Researcher: The target is a DUF3465 domain-containing protein from Betaproteobacteria, or possibly one domain of it.

Target sequence: MKKALIALFLLSPLVVFASEQSTCTTNKGAFLTGSVTTAPKFQAATQTIQGIQVSHTVMYIKADQDGKSYQVAMDNVYASDYVKNATSVPASLAALKAGTRVEVCGQKYSDGSGIHWVHNNCGETPTASAPNGWVKTIASSGSVGANLERSQAYCYLWN

Starting minibinder, 86 residues: DLEREPRRASSSEYHQLHDRLHEIKTRFRSNGGGGDDDAADVLSDIDDAEFEISSVGNPRDPEALKRIARRIERLQRAVARRLEAQ

Predicted structure:
């Protein structure tokens, strides 16, 4: 009986992630992919720098690399749609709803519970403590979106 | 060409200190670190560190940033020990 079974080999999105991983390493970051598990929440700044309340948006992801939960701390000033001193999540970051697939490049927390510096480094030479990082969505096709934390409009704050 | 040699602190180093302190504060509040006198002391220490970062006169001065970084490192360890003890 048995007909020869021809196995179909499907191209894995792992090939796309390999090039993104390599780019993150070149930019001195740690690379994580995963699904958003808690929707982004706004965190107000308690102090200002040059009149700017440097607020954060915090979400959590379950990382594909190790199955662990990571807090992702995003600086709102790097979102391209950030409104000066707004007290809400920028719309571009609010779109990272639970279930959204993302990739991030940044600096992991020392205790392994999170990752930050998931934004561009304002043109500085990357280091492990200040990588040239990002937050990008991953479409169901495997296509990687633009860096949501790419704005340099507020890079002057760090001078 | 007024930009200094690599021995100046980069703009990233000042920003890193701000971000790291926010990480510590968020972790402390998220993991049940509030509500008693000891927690209030830790939050006060966090607030003091935020003030020091925000009030640094020259954010490119590597010695000032090193002092702040050491303060943040001690604070991170203190927070970690308290959260671990719960």
């Amino acid at each position: 009986m048995k007909k020869a079974l021809i196995a179909l080999f499907l191209l894995s999105p792992l090939v796309v992630f390999a090039s993104e991983q390599s780019t993150c390493t070149t930019n001195k970051g740690a690379f994580l992919t995963g699904s958003v598990t808690t929707a982004p929440k706004f965190q107000a700044a308690t102090q200002t720098i040059q009149g700017i309340q440097v607020s954060h948006t915090v979400m959590y992801i379950k990382a594909d690399q190790d199955g662990k939960s990571y807090q992702v701390a995003m600086d709102n000033v790097y979102a391209s749609d950030y409104v000066k001193n707004a007290t809400s999540v920028p719309a571009s970051l609010a779109a990272l709803k639970a279930g959204t697939r993302v990739e991030v490049c940044g600096q992991k927390y020392s205790d392994g519970s999170g990752i930050h510096w998931v934004h561009n480094n304002c043109g500085e030479t990357p280091t492990a403590s200040a990588p040239n990082g990002w937050v990008k969505t991953i479409a169901s096709s495997g296509s990687v979106g633009a860096n949501l934390e790419r704005s340099q409009a507020y890079c002057y704050l760090w001078n | 060409d007024l930009e200094r040699e690599p021995r100046r602190a980069s703009s990233s180093e000042y920003h890193q200190l701000h971000d790291r302190l926010h990480e510590i504060k968020t972790r402390f509040r998220s993991n049940g670190g509030g509500g008693d006198d000891d927690a209030a002391d830790v939050l006060s220490d966090i607030d003091d560190a935020e003030f020091e970062i925000s009030s640094v006169g020259n954010p490119r001065d590597p010695e000032a940033l090193k002092r702040i970084a050491r303060r943040i490192e001690r604070l991170q360890r203190a927070v970690a020990r308290r959260l671990e003890a719960q």

What is the site like?

Modeller: It spans target strands carrying H56 and H116, loops carrying T46, Y109 and W117, and helical residues such as W158. All structures and binding changes here come from a computational model judging predicted interfaces, not from measurement.

Researcher: In the first round, does R20->L/R29->K weaken or strengthen the binder's association with the target?

Modeller: It is predicted to strengthen it, and becomes the working design. The starting binder has no reliable placement, whereas this one does. Neither new residue, both in helix 1, touches the target consistently, so contacts don't explain the gain.

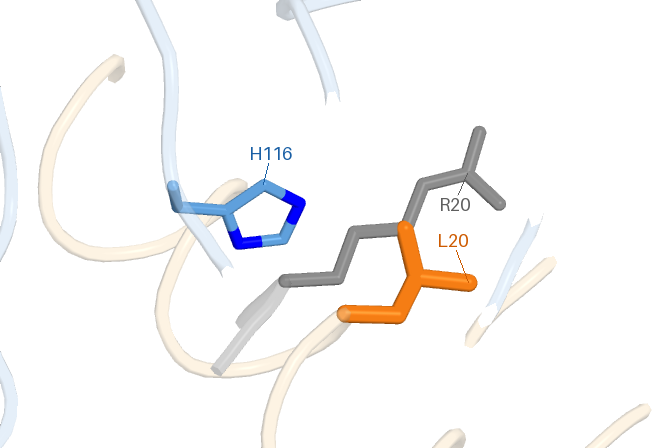
R20->L near target H116, with the old side chain gray, the new one orange and the target's residues blue. Dashes in these pictures mark polar contacts in a single prediction; the text follows the consensus of the predictions, so the two can differ.

Researcher: Does S11->A/H15->R/K25->E show enhanced affinity over the working design?

Modeller: No, predicted affinity is greatly diminished, with no dependable pose. In helix 1, S11 hydrogen-bonds to the backbone of target W158, H15 bonds to target Y78 and W158, and K25 only grazes the surface. Arginine may fit that aromatic patch poorly, though its effect isn't isolated.

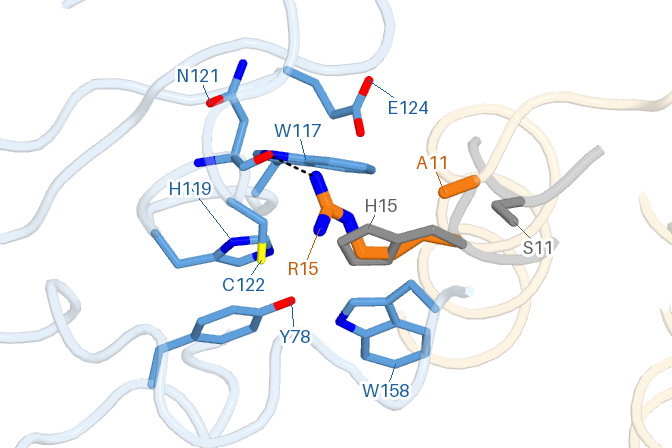
H15->R and S11->A beside target Y78, W117 and W158.

Researcher: Say we put in H18->K/E23->T/F51->Q. Gain, loss, or no real change?

Modeller: A large predicted loss, and the placement becomes uncertain. Binder H18 lies against target I49, V54 and W158, a greasy spot for lysine's charge. Binder E23 hydrogen-bonds to target H116, which threonine may not reach, and F51 in helix 2 leans on target Q47.

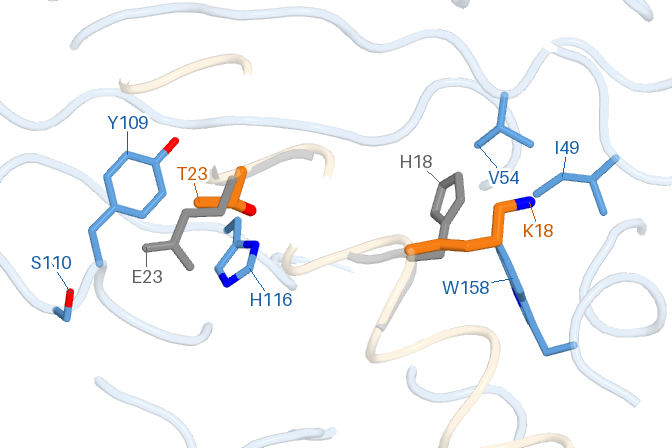
E23->T and H18->K overlaid on the earlier pose, near target I49, H116 and W158.

Researcher: Does H18->V/R27->Y/E50->Y weaken or strengthen binding?

Modeller: It sharply weakens modelled binding, leaving no clear pose. R27 in helix 1 forms a salt bridge with target D111, which tyrosine cannot replace. Also at risk are H18's packing and the hydrogen bond from E50, in helix 2, to target T46.

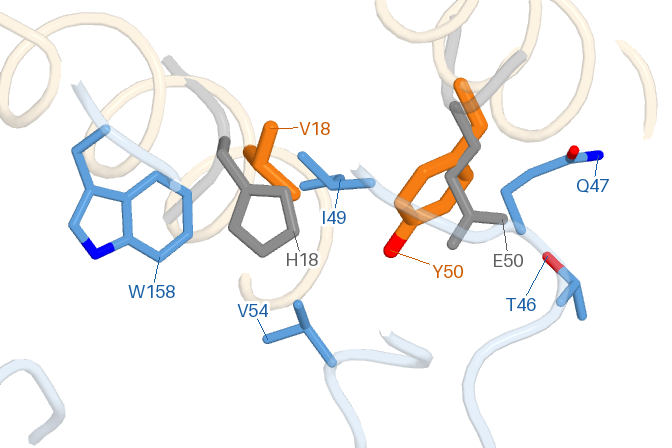
H18->V and E50->Y overlaid on the earlier pose, near target T46, I49 and W158.

Researcher: Is S11->N/E23->T worse at binding than the working design?

Modeller: Yes, it is predicted to be far worse and finds no settled position. Both original residues supply hydrogen bonds, to target W158 and H116 respectively, so disturbing either could be responsible.

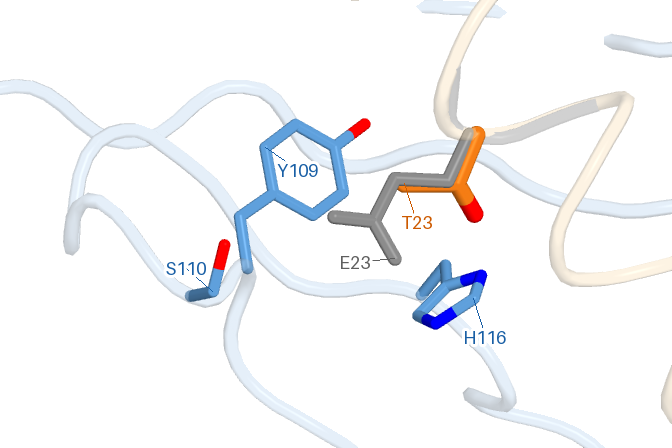
E23->T overlaid on the earlier pose, near target Y109, S110 and H116.

Researcher: Does Q16->E/A64->K weaken or strengthen the association?

Modeller: Neither, by prediction, so it isn't kept. In helix 1, E16 retains glutamine's contact with target W117 and hydrogen bond to S129, but loses target A130. Binder R8 also loses its salt bridge to target E124. Position 64, in helix 3, makes no lasting contact either way.

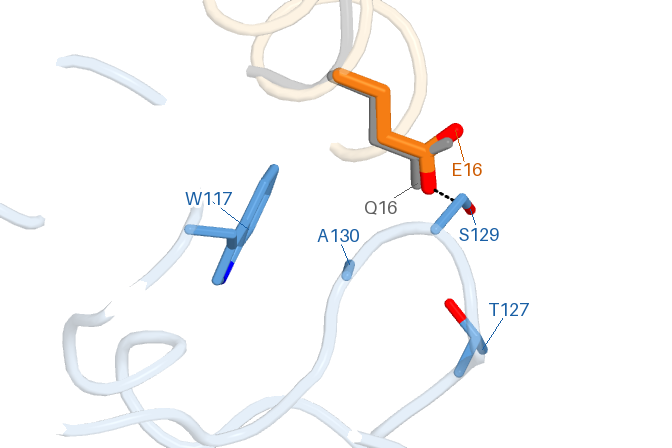
Q16->E beside target W117, S129 and A130.

Researcher: Does H22->A/S54->R enhance affinity?

Modeller: No, computed affinity falls steeply, and the pose is unresolved. Alanine removes the helix 1 ring that touches and hydrogen-bonds to target H56. In helix 2, arginine may crowd target Q47, where the small serine rests.

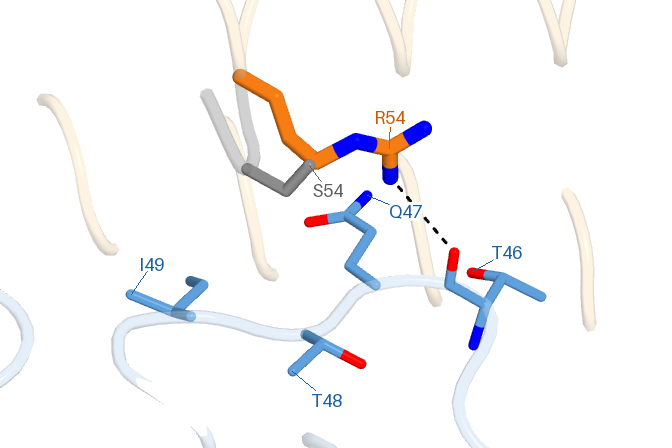
S54->R beside target T46, Q47, T48 and I49.

Researcher: Suppose we introduce E23->I/R27->E. Gain, loss, or no real change?

Modeller: A heavy predicted loss, without a credible docking. Isoleucine's side chain cannot hydrogen-bond to target H116, and reversing R27's charge would set an acid against target D111. Both original residues also rest against target Y109.

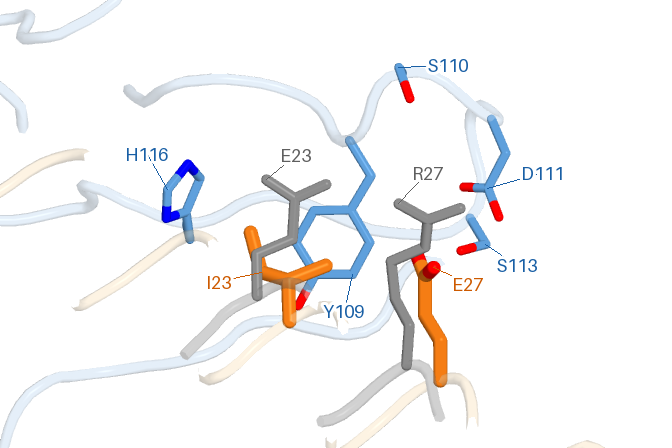
R27->E and E23->I beside target Y109, D111 and H116.

Researcher: Does Y14->F/T26->I/D45->E weaken or strengthen binding?

Modeller: It strengthens predicted binding, and all three mutations carry forward. In helix 1, F14 keeps target W158 and adds I49. I26 trades threonine's hydrogen bond to target Q43 and contact with Q71 for packing against target Q43, H56 and V58. Binder K25 gains a hydrogen bond to target T46, while position 45 in helix 2 still has no regular partner. Better nonpolar packing plausibly helps, but no single mutation can be credited.

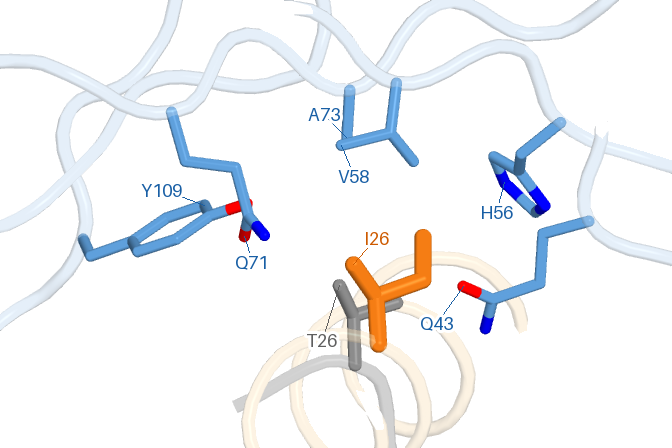
T26->I beside target Q43, H56, V58 and Q71.

Researcher: Is E23->D/S54->A worse than this working design?

Modeller: Yes, far worse in the model. Aspartate keeps the charge and still touches target Y109 and H116, but loses the H116 hydrogen bond. Position 54 only brushes the target before and after, which suggests that glutamate's reach matters.

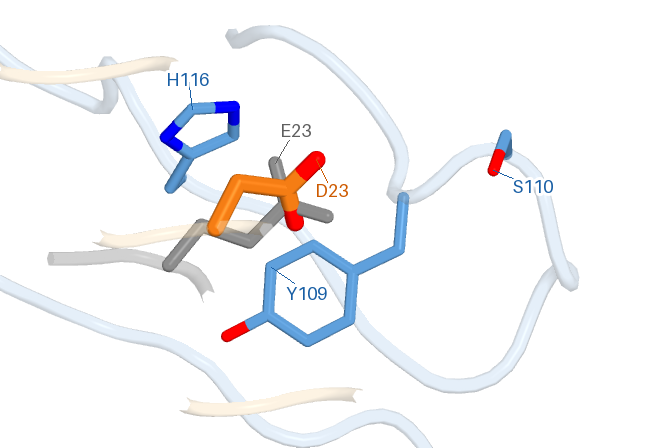
E23->D beside target Y109, S110 and H116.

Researcher: Does E23->W/N58->T/R60->F weaken or strengthen the association?

Modeller: It is expected to weaken it greatly, and no firm pose emerges. R60, in a binder loop, hydrogen-bonds to the backbone of target L157 and N159, which a phenyl ring cannot do. Tryptophan replaces the acid facing target H116, while loop residue N58 has little contact to lose.

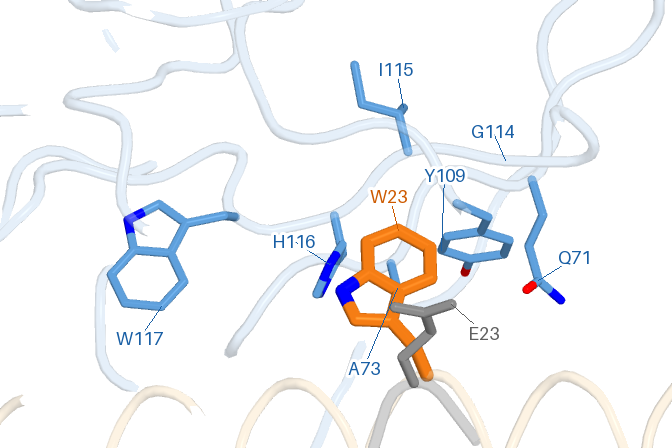
E23->W overlaid on the earlier pose, near target Y109, H116 and W117.

Researcher: Does Q16->M/H18->L show enhanced affinity?

Modeller: No, predicted affinity is diminished. Methionine still touches target S129 but loses that hydrogen bond, along with target W117 and A130. Leucine keeps target I49 and W158 but loses V54. Binder R60's backbone bonds also go, and new contacts, including binder S11 to target E124, apparently don't compensate.

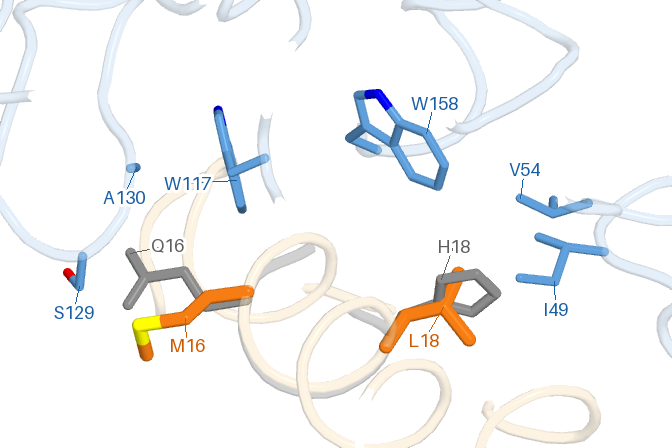
Q16->M and H18->L beside target I49, W117, S129 and W158.

Researcher: Say we make E23->I/F51->L/R60->Y. Gain, loss, or no real change?

Modeller: A large computed loss, with the binder's position in doubt. The mutations threaten the hydrogen bonds to target H116 and to the target backbone at L157 and N159, plus packing against target Q47. Their effects can't be separated.

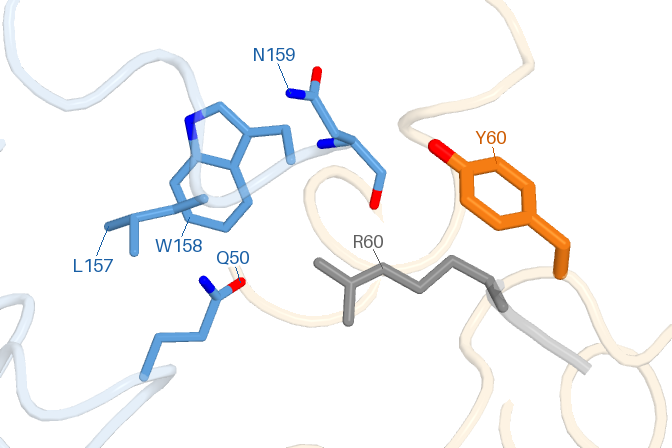
R60->Y overlaid on the earlier pose, near target L157, W158 and N159.

Researcher: Does S11->Y/E50->A/S54->F weaken or strengthen binding?

Modeller: It greatly weakens predicted binding, and no trustworthy pose remains. Alanine cannot keep E50's hydrogen bond to target T46. Aromatic rings may also be too bulky where the serines sit, beside target W158 and Q47.

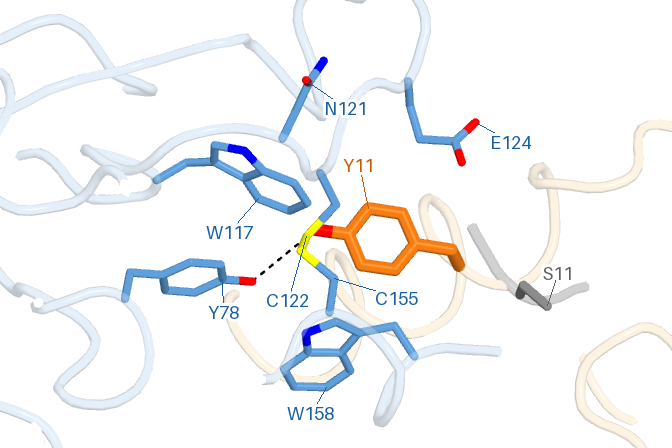
S11->Y beside target Y78, E124 and W158.

Researcher: Is E23->D/K25->F/E50->D worse at binding?

Modeller: Yes, much worse by prediction, with no definite placement. Binder K25 and E50 both hydrogen-bond to target T46. Phenylalanine lacks lysine's donor group, and the shortened acids may fall short of target H116 and T46.

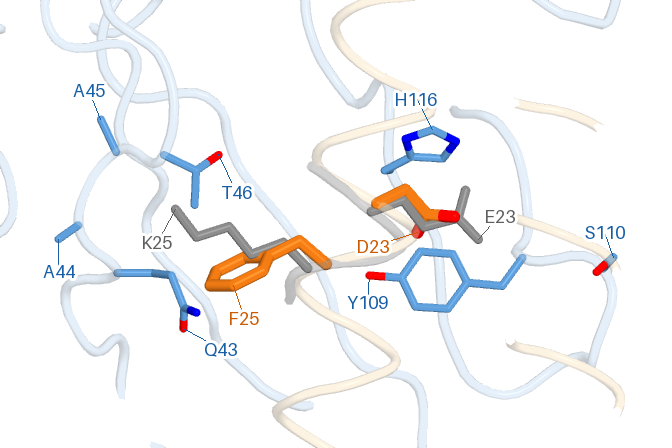
E23->D and K25->F beside target T46, Y109 and H116.

Researcher: Does Q16->D/S54->F weaken or strengthen the association?

Modeller: It severely weakens the modelled association, leaving the pose uncertain. Aspartate may be too short to bond to target S129, and phenylalanine may crowd the target loop around Q47.

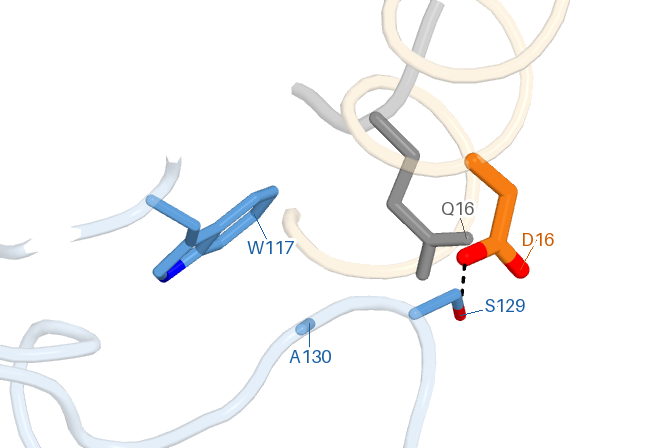
Q16->D beside target W117, S129 and A130.

Researcher: Does Q16->E/D19->E show enhanced affinity?

Modeller: Yes, predicted affinity is greatly enhanced, and this becomes the working design. E16 preserves glutamine's contacts. E19, also in helix 1, keeps aspartate's contact with target W117 and hydrogen bond to H119, and adds a backbone hydrogen bond with target H116. It remains near the like-charged target D75, and binder F14 and H18 lose some packing. Since Q16->E was part of a neutral pair earlier, the longer acid at 19 is the likelier cause, though it is never tested alone.

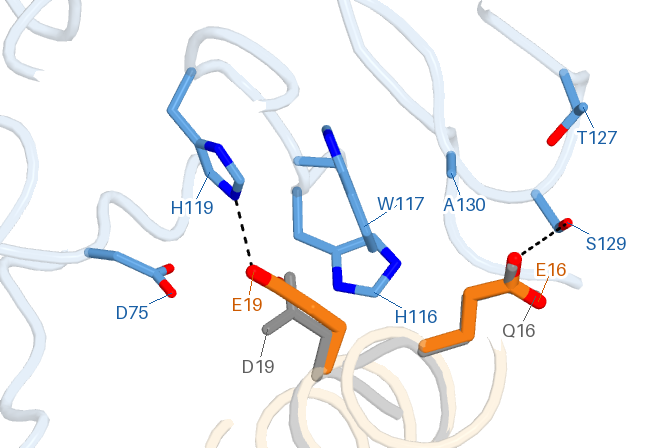
D19->E and Q16->E beside target D75, H116, W117, H119 and S129.

Researcher: Suppose we add H22->D/D61->L. Gain, loss, or no real change?

Modeller: A large predicted loss. Binder H22 rests against target V54 and H56. Aspartate bonds to target H56 but loses V54 and sits near target D75, where repulsion is plausible. Binder E23 also loses its bond to target H116. Loop position 61 has no consistent contact in either form.

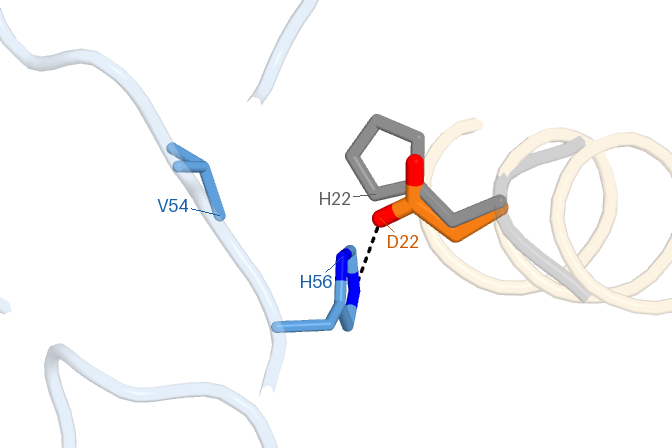
H22->D beside target V54 and H56.

Researcher: Which design comes out best overall?

Modeller: The one carrying Y14->F/Q16->E/D19->E/R20->L/T26->I/R29->K/D45->E. It has a confidently modelled interface and is predicted to bind far better than the start.

Its sequence: DLEREPRRASSSEFHELHELLHEIKIRFKSNGGGGDDDAADVLSEIDDAEFEISSVGNPRDPEALKRIARRIERLQRAVARRLEAQ

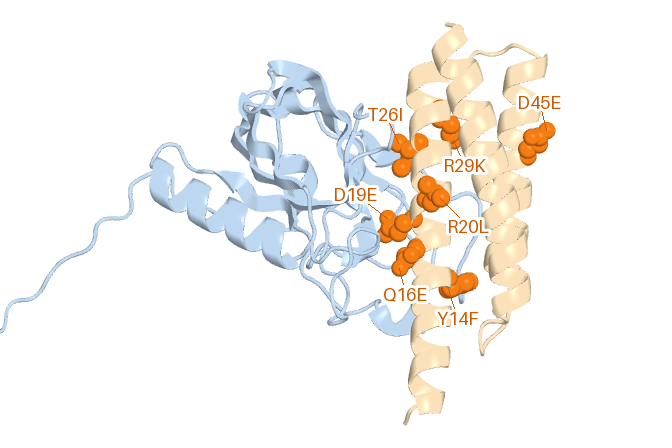
The final complex, with the target pale blue, the binder pale orange and side chains changed from the start as orange spheres.

Researcher: What does this target want from a binder?

Modeller: The predictions favor an interface carried by helix 1, with long polar side chains at its centre: glutamate at 23 for target H116, glutamate at 19 for target H116 and H119, and glutamate or glutamine at 16 for target S129. Around them, they favor keeping binder histidines 15, 18 and 22, with nonpolar F14 against target W158 and I26 against target V58. Binder R8 and R27 pair with target E124 and D111, binder K25, D47 and E50 bond to target T46, and binder R60 holds the backbone at the target's C-terminal end.

They disfavor shortening or removing the acid at 23, placing acids at 22 or 27, and putting bulky residues at 11 or 54. Because the mutations come in groups, each single-position preference remains an inference.